# Fitting a minibinder around an exposed phenylalanine

A phenylalanine juts from a helix on our target, an HTH LysR-type domain-containing protein from Bacillota. Its ring offers a greasy handhold, with a histidine and an arginine nearby and a second phenylalanine on another helix. Against this site sits a three-helix minibinder of 69 residues.

The target sequence: MTPQQFRYIVEIAKHNSISQAASALFVTQPSISKAVRELETELGITILDRTNKGVVFTKEGTELLFYAKKLLEQMESIVHHFNKEKTINLTKFSISSQHYGFAIEAVANLMNYFAERKYELTIREGKTTDVIDDVHTSRSILGILSLTDLNKHFFERYFTSKLLTFTPLASLKQQVFLRKEHPLAHHESITLEQLRDFPYLTYQQDDMLLHFAEEALNIDNIGKLVYLKDRGAMNNLLSNTDSYNLGTGCIVNNYMNPNIISIPLEEGNLIQVGLVKRNDVFLPAEVLVYIDFLKLALAKSMPNDMNIK

The starting binder: MTPEEKKELGAKIIKYAMKNLYRYGIVPYKAKGDEEGLARAWAVEDALIDIGNEKYDLTFEEIYEFLNR

Modelled complex:
Amino acid sequence: MTPQQFRYIVEIAKHNSISQAASALFVTQPSISKAVRELETELGITILDRTNKGVVFTKEGTELLFYAKKLLEQMESIVHHFNKEKTINLTKFSISSQHYGFAIEAVANLMNYFAERKYELTIREGKTTDVIDDVHTSRSILGILSLTDLNKHFFERYFTSKLLTFTPLASLKQQVFLRKEHPLAHHESITLEQLRDFPYLTYQQDDMLLHFAEEALNIDNIGKLVYLKDRGAMNNLLSNTDSYNLGTGCIVNNYMNPNIISIPLEEGNLIQVGLVKRNDVFLPAEVLVYIDFLKLALAKSMPNDMNIK
Amino acid sequence: MTPEEKKELGAKIIKYAMKNLYRYGIVPYKAKGDEEGLARAWAVEDALIDIGNEKYDLTFEEIYEFLNR
Repeated sequence: MTPQQFRYIVEIAKHNSISQAASALFVTQPSISKAVRELETELGITILDRTNKGVVFTKEGTELLFYAKKLLEQMESIVHHFNKEKTINLTKFSISSQHYGFAIEAVANLMNYFAERKYELTIREGKTTDVIDDVHTSRSILGILSLTDLNKHFFERYFTSKLLTFTPLASLKQQVFLRKEHPLAHHESITLEQLRDFPYLTYQQDDMLLHFAEEALNIDNIGKLVYLKDRGAMNNLLSNTDSYNLGTGCIVNNYMNPNIISIPLEEGNLIQVGLVKRNDVFLPAEVLVYIDFLKLALAKSMPNDMNIK
Repeated sequence: MTPEEKKELGAKIIKYAMKNLYRYGIVPYKAKGDEEGLARAWAVEDALIDIGNEKYDLTFEEIYEFLNR
């Protein structure tokens, strides 16, 4: 079996068409068909079924596709590792993230790890669609965002449509961010009803599918809303008012006001914090090091009761 | 009807349908652990997205932005 055979089946999967895959790869349709048949013979399986609606992967073909994508990813990583001077920006990459202190702590740790090297790092913070667009257009090699168990299906379809992969890093229950002096700060957990009359701070309507879920719980009208773009402004308002924000609950020492705490939300959804990358991209070694620091920073900042079963 | 008026109409219809789908389907089925109900509700969600794309010329991003209006 060959890497080219794996590239062929991956390209066929992108188009659901041997003809379109052949055009995209600048090869003939008979050449792709022959290569796939040779791979089927070698493995003793049927990879593709042909139907009136085009080409469909079999069960075994879908399983093989998973392995083929992983093998091609590793092969690109090997090439990038040994040809660092040829890889565009081995010391230069960009990351897009939702508003997370742990993502910034991971950058700080990476900077210390590379203290003796030249680098140019770009970190963008934005809403969900900004992160997705940045990764899709290659403005950023990696995206960091969270999904809830209610909106995950919607966004998985969105990722598929843009040829992106979401990889979960952690699961946690949604938390309430508020200041230590908040009237609700002494509670072990907080309900949406208790929050009803306090000002809600949120990033630019990045949570409308969560809003639909809140209405289903018969929690009417957030009457006091503040929309923000900036994590600094969020931190300042949280620490100086009786407001709240809903999110991961990750407290990141030295990257947030120490007056801010998190308390579990009783109606809280499960949140998956994860990575977004393009399907056709192999992550270089320096990005993998950043991900290791990201995992450590995330784990360190998570609320103590993060074992969600 | 102008293309913009058509998109706006499609977005309003999809928003209404999505809101009800979450309220009466996805949220209660999730709470009960009803996996068959969830699968049926997700199929309806997929169909609403397909209608937005195919009938109203709405992109996935445009649908999401209208849901946030």

Every structure and outcome here is computed, and none comes from an assay.

The central ring is the target's Phe154, initially surrounded by binder residues including Met18, Ile49, Phe60 and Tyr64. Binder helix 1 also covers the target's Leu150 and Phe212, helix 2 meets His153 and Arg157, and helix 3 runs from Tyr158 to Met208. Throughout, residues numbered above 100 belong to the target and the rest to the binder. Each round mutates the best design so far, the template, and is compared with it.

## Around Leu150, His153 and Phe154

Would we expect K30L/W42E/Y64F to bind less well than the starting design? No, better binding is predicted, and this becomes the template. Leu30 lies against the target's Asp149 and Leu150 as the lysine did, and Glu42 takes over the tryptophan's contact with His153. Phe64, a tyrosine without the hydroxyl, keeps Thr129, Phe154 and Phe155 and adds Tyr158.

Elsewhere, Met18 reaches Phe212, Ile26 meets Leu150 and Glu45 gains a hydrogen bond to the Phe154 backbone, while Asn68 stops packing against Met208. A plain ring may suit the aromatic surroundings of position 64, but the three mutations arrive together and none can claim the credit.

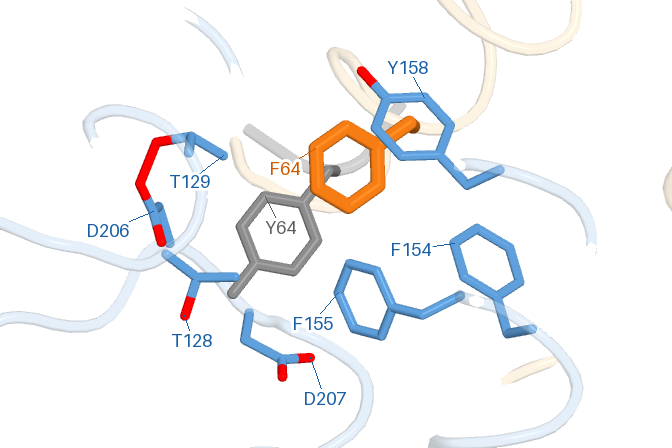
Y64F near the target's Thr129, Phe154, Phe155 and Tyr158, with the old side chain in gray, the new one in orange and target residues in blue. Only one of the repeated predictions is pictured each time, with dashes for its possible hydrogen bonds; the text counts only contacts that most of the models share.

What is the predicted consequence of I26V/D46E for target engagement? Much weaker engagement is expected, so the template stays. Ile26 touches the target's Leu150, while Asp46 hydrogen-bonds to His153 and forms a salt bridge with Arg157. The variant cannot be placed reliably on the target. Each mutation preserves the chemistry and changes the size by one carbon, which suggests that exact reach matters at one or both positions.

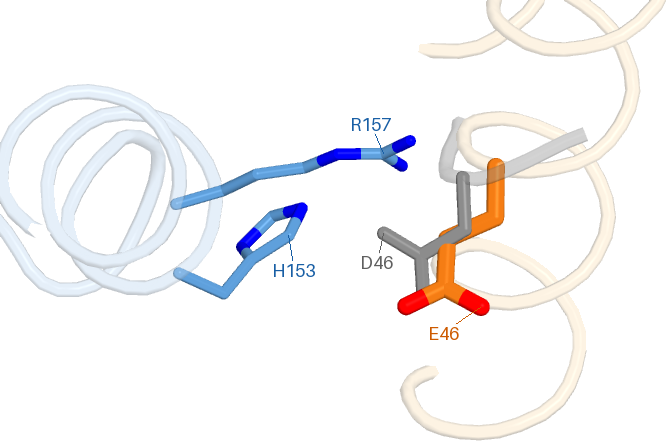
D46E beside the target's His153 and Arg157.

Does Y22P/E45Y/L67K compromise recognition of the target? Yes, predicted recognition suffers badly, and no dependable binding arrangement emerges. In the template, Tyr22 lies against Leu150, Leu209 and Phe212 and hydrogen-bonds to the Leu150 backbone, while Glu45 and Leu67 both touch Phe154. Proline removes an aromatic ring and may distort helix 1, tyrosine adds bulk, and lysine brings charge to a greasy contact. Any of these could be responsible.

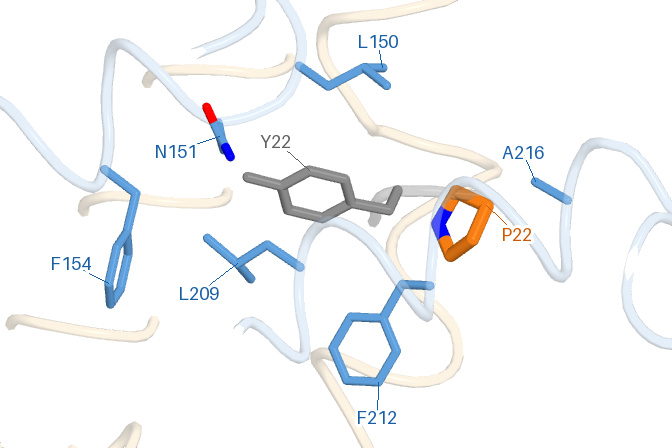
Y22P laid onto the template's pose, near the target's Leu150, Leu209 and Phe212.

## Helix 1 and the charged rim

Up, down or flat: how does A11R affect binding? Sharply down in the prediction, so it is set aside. The binder's Ala11 has no lasting contact with the target, yet with arginine there the whole placement becomes uncertain. The contacts do not explain this.

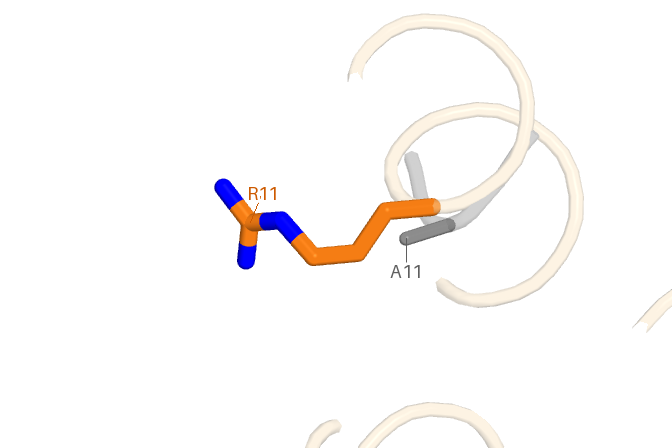
A11R on the binder, with no target residue close enough to draw.

Is weaker binding expected from K19E/Y22F/D46E? Yes, far weaker binding is predicted, with no trustworthy complex to inspect. The template's Lys19 rests on Phe212 and pairs with Glu215, so glutamate would turn an attraction into a likely repulsion. Phe22 lacks the hydroxyl for bonding to the Leu150 backbone, and Glu46 again lengthens the acid facing His153 and Arg157. The costs of these polar changes cannot be separated.

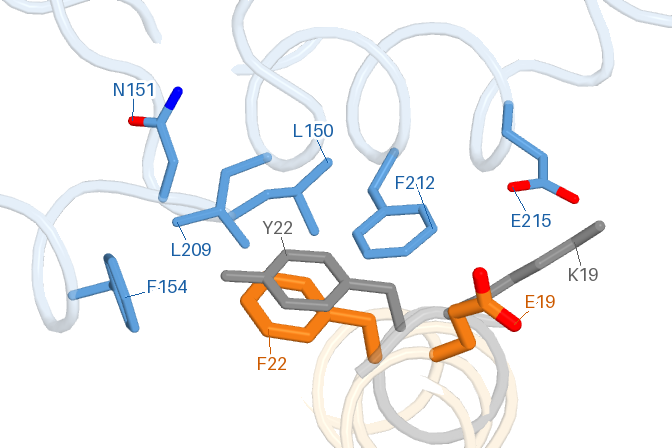
Y22F and K19E near the target's Leu150, Phe212 and Glu215.

What should E45R/E61F/R69Y do to engagement? It is predicted to weaken it greatly. Glu45 both touches Phe154 and bonds to its backbone, whereas Glu61 only grazes Tyr158, Ser161 and Lys162, and Arg69 just brushes Met208. Reversing the charge beside the central ring is one suspect, but the variant has no reliable position from which to judge.

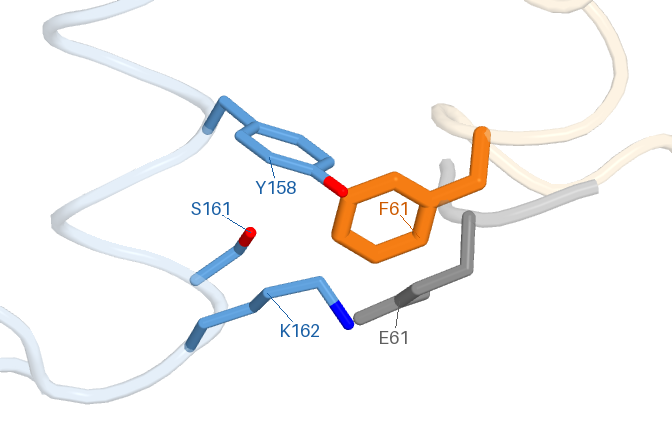
E61F beside the target's Tyr158, Ser161 and Lys162.

Is recognition compromised by G10A? Yes, severely, according to the prediction. Neither glycine nor alanine at binder position 10 holds a contact with the target, but the binder shifts: Met18 leaves both Phe154 and Phe212, and Lys19 leaves Phe212. Perhaps the binder's own fold has no room for the added methyl group, and adjusts at the expense of the interface.

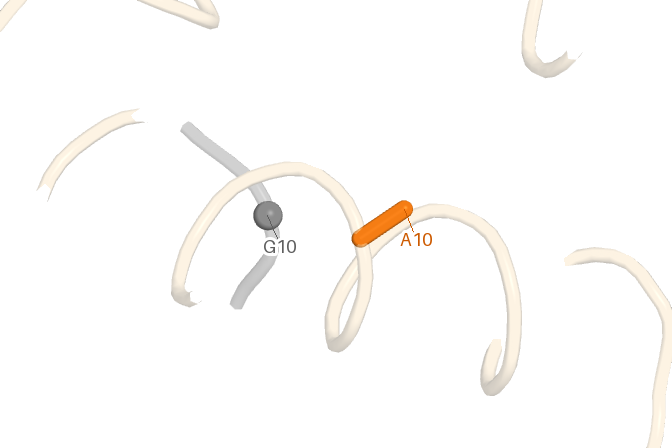
G10A on the binder, with no target residue within drawing range.

Does binding go up, go down or stay flat with K19R/L30K/D46Y? Predicted binding goes far down, and the binder's placement is unresolved. Arg19 keeps the positive charge that faces Glu215, and Lys30 restores the starting residue beside Asp149 and Leu150. Tyr46 is the most drastic change chemically, since a bulky neutral ring cannot make aspartate's salt bridge to Arg157, though it is not tested alone.

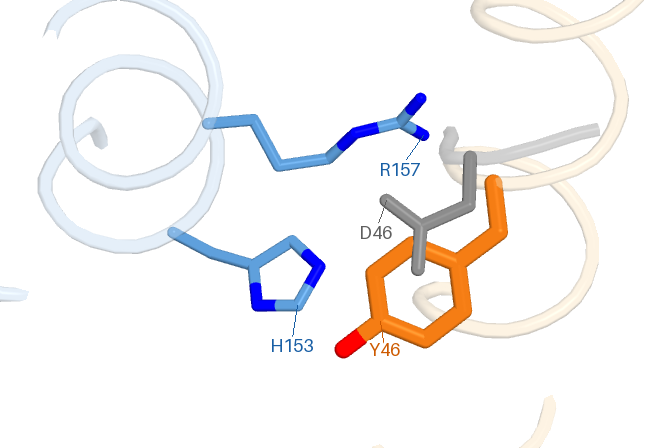
D46Y laid onto the template's pose, beside the target's His153 and Arg157.

Would we expect K19T/D46K to bind less well than the template? Yes, much weaker binding is expected, again without a convincing complex. Threonine is short and neutral, a poor substitute for a lysine that spans Phe212 and Glu215. Lys46 would set a positive charge against Arg157, so the pair plausibly undoes charge matching on both helices.

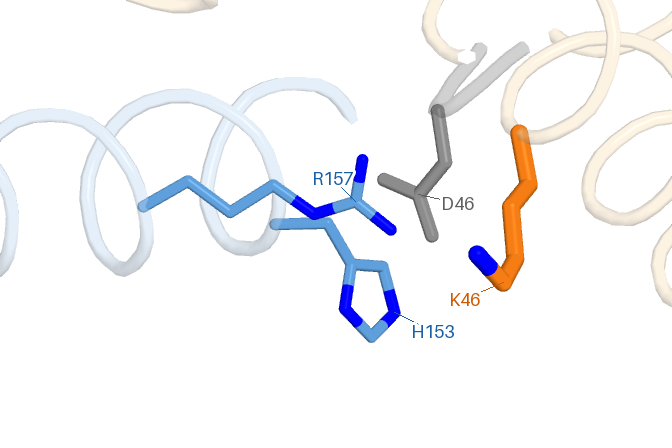
D46K next to the target's His153 and Arg157.

## The face that covers Phe212

What does the prediction hold for engagement with A11R/K15L? Much stronger engagement is expected, and both mutations enter the template. Lys15 only skimmed Met208 and Phe212, and neither Leu15 nor Arg11 makes a persistent target contact. The changes lie further along helix 1, where Arg23 and Val27 now meet Phe212 and Arg23 replaces Lys19 as the partner of Glu215. Met18 gives up Phe212, and Tyr22 loses its bond to the Leu150 backbone.

A11R alone fares very badly on the same template, so K15L makes the difference when Arg11 is present. Leucine may help helix 1 settle against the rest of the binder. Whether it needs Arg11 is untested.

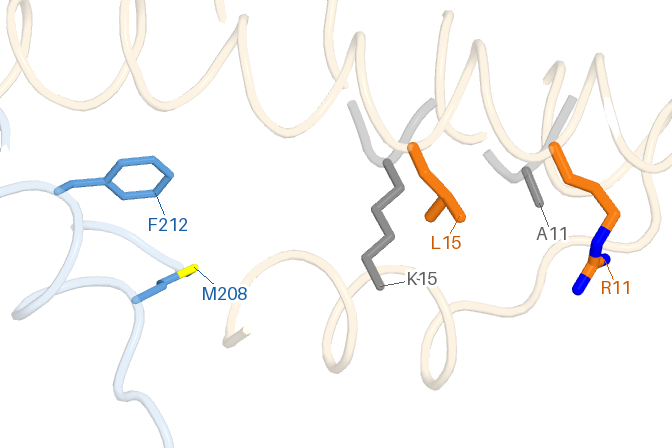
K15L and A11R, with the target's Met208 and Phe212.

Does Y22W compromise recognition? Yes, modelled recognition is poorer, and tyrosine stays. Tryptophan keeps the contacts with Leu150, Met208 and Phe212 and adds Asn151, but the binder's Asn68 loses its hydrogen bond to the Met208 backbone. The larger ring may crowd this corner, gaining surface at a neighbour's expense.

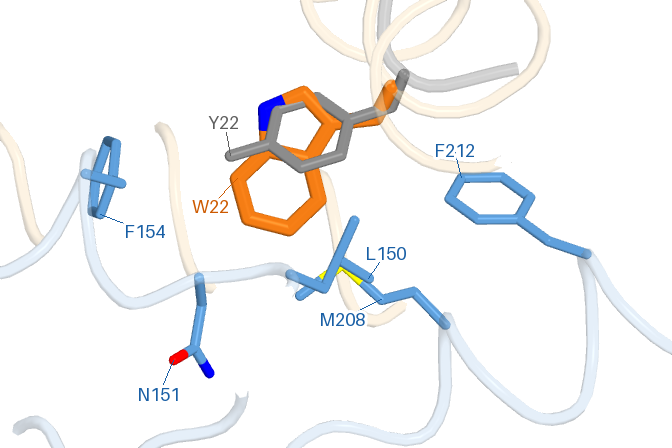
Y22W among the target's Leu150, Asn151, Met208 and Phe212.

Up, down or flat: where does K19A take binding? A long way down, by the prediction. Lys19 no longer pairs with Glu215 in this template, but it still leans on Phe212, which alanine fails to reach. Glu61 also loses contact with Thr129. This single mutation suggests that lysine's long hydrocarbon stem is useful as a cover for the ring.

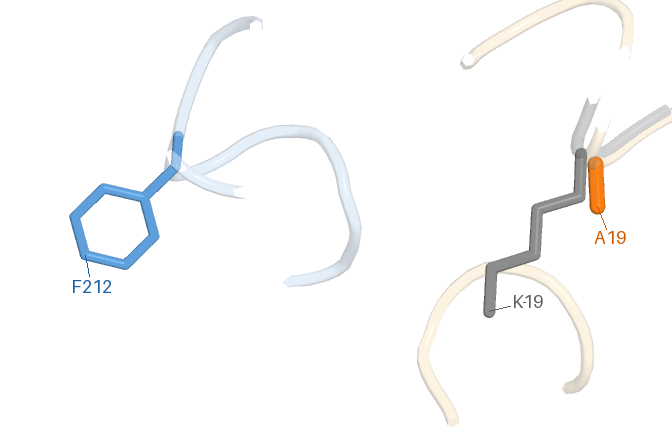
K19A beside the target's Phe212.

## Helices 2 and 3, toward Arg157 and Tyr158

What is the likely consequence of N53L for engagement? Stronger engagement is predicted, and Leu53 joins the template. Neither side chain is in regular contact with the target, and no contacts change elsewhere, so the interface offers no explanation. Leucine favors helices more than asparagine does and may steady helix 2.

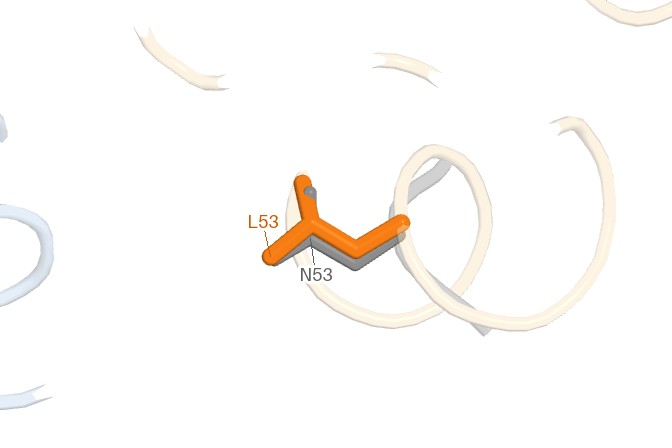
N53L on the binder, with no target residue near enough to show.

Does recognition suffer with R23N/E61F? Yes, computed recognition falls steeply. Asn23 hydrogen-bonds to Glu215, but loses arginine's salt bridge and its contact with Phe212. Phe61 touches only Thr129, whereas Glu61 in this template also hydrogen-bonds to Tyr158 and pairs with Lys162. Tyr22, Leu67 and Asn68 each lose an interaction with Met208 as well. Removing charge pairs at both edges probably loosens the fit, though either mutation could dominate.

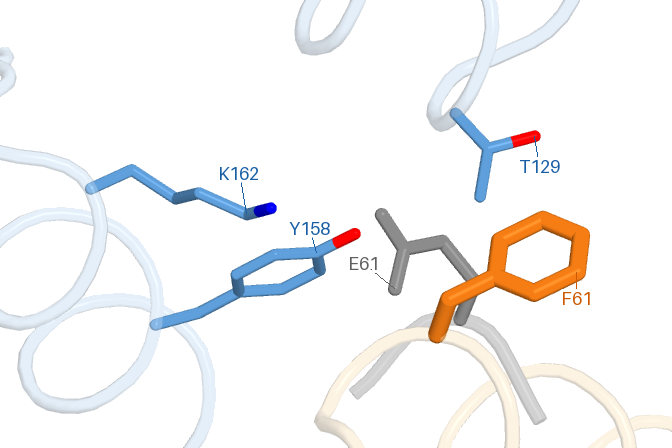
E61F near the target's Thr129, Tyr158 and Lys162.

Which way, if any, does F60P/F64W move binding? Down, in the prediction, so neither is kept. Pro60 retains Phe154 and Tyr158 but cannot match phenylalanine's reach to Arg157 and Ser161. Trp64 stays on Phe154 and Phe155 while exchanging Gln205 for Asn151. Glu61 loses its bonds to Tyr158 and Lys162, and Tyr22 leaves Met208, suggesting that helix 3 sits less comfortably.

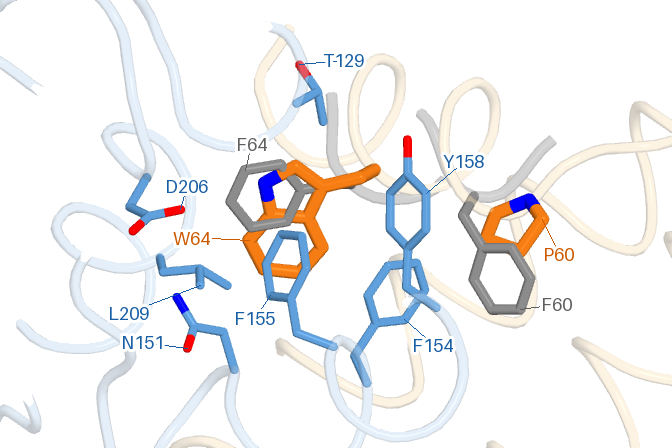
F64W and F60P near the target's Asn151, Phe154, Phe155 and Tyr158.

Is I49F expected to bind less well than the template? Yes, weaker binding is predicted. Phenylalanine touches Phe154 and Arg157 just as isoleucine does, but Met18 loses its contact with Phe154 while Leu67 gains one. The bigger side chain seems to rearrange the packing around the central ring for the worse.

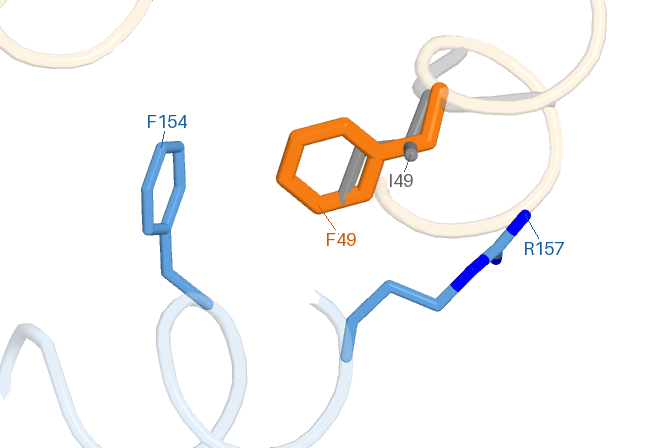
I49F against the target's Phe154 and Arg157.

## The whole interface

The best design carries A11R/K15L/K30L/W42E/N53L/Y64F. It has a confidently modelled interface and is predicted to bind far better than the starting binder.

Its sequence: MTPEEKKELGRKIILYAMKNLYRYGIVPYLAKGDEEGLARAEAVEDALIDIGLEKYDLTFEEIFEFLNR

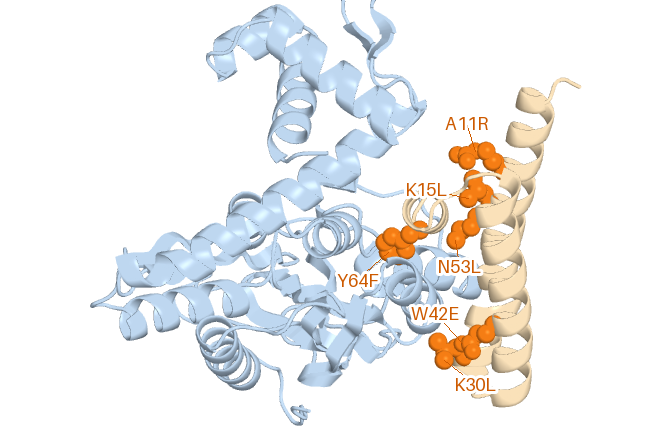
The final complex, with the target in pale blue, the binder in pale orange and side chains that differ from the start as orange spheres.

The predictions favor a close-fitting hydrophobic collar around the target's Phe154, made of the binder's Met18, Ile49, Phe60, Ile63 and Phe64. A second patch covers Leu150, Met208 and Phe212, using a tyrosine at 22 and the aliphatic Val27, Leu30 and Leu67, with Asn68 bonding to the Met208 backbone. Lysine is preferred to alanine at 19.

Around these patches, they favor matched charges: Asp46 and Asp50 for the target's Arg157, Glu61 for Lys162, and Arg23 for Glu215. Asp46 also bonds to His153, and every variant replacing it fares much worse, although always alongside other mutations. Away from direct contact, they favor glycine at 10, leucine at 53, and leucine at 15 together with Arg11.

The changes to avoid, going by these predictions, are extra bulk at binder positions 10, 22 and 49, arginine at 11 while 15 is still lysine, and removal or reversal of the paired charges. Proline in the contact helices also looks risky, though it is only tried in combination.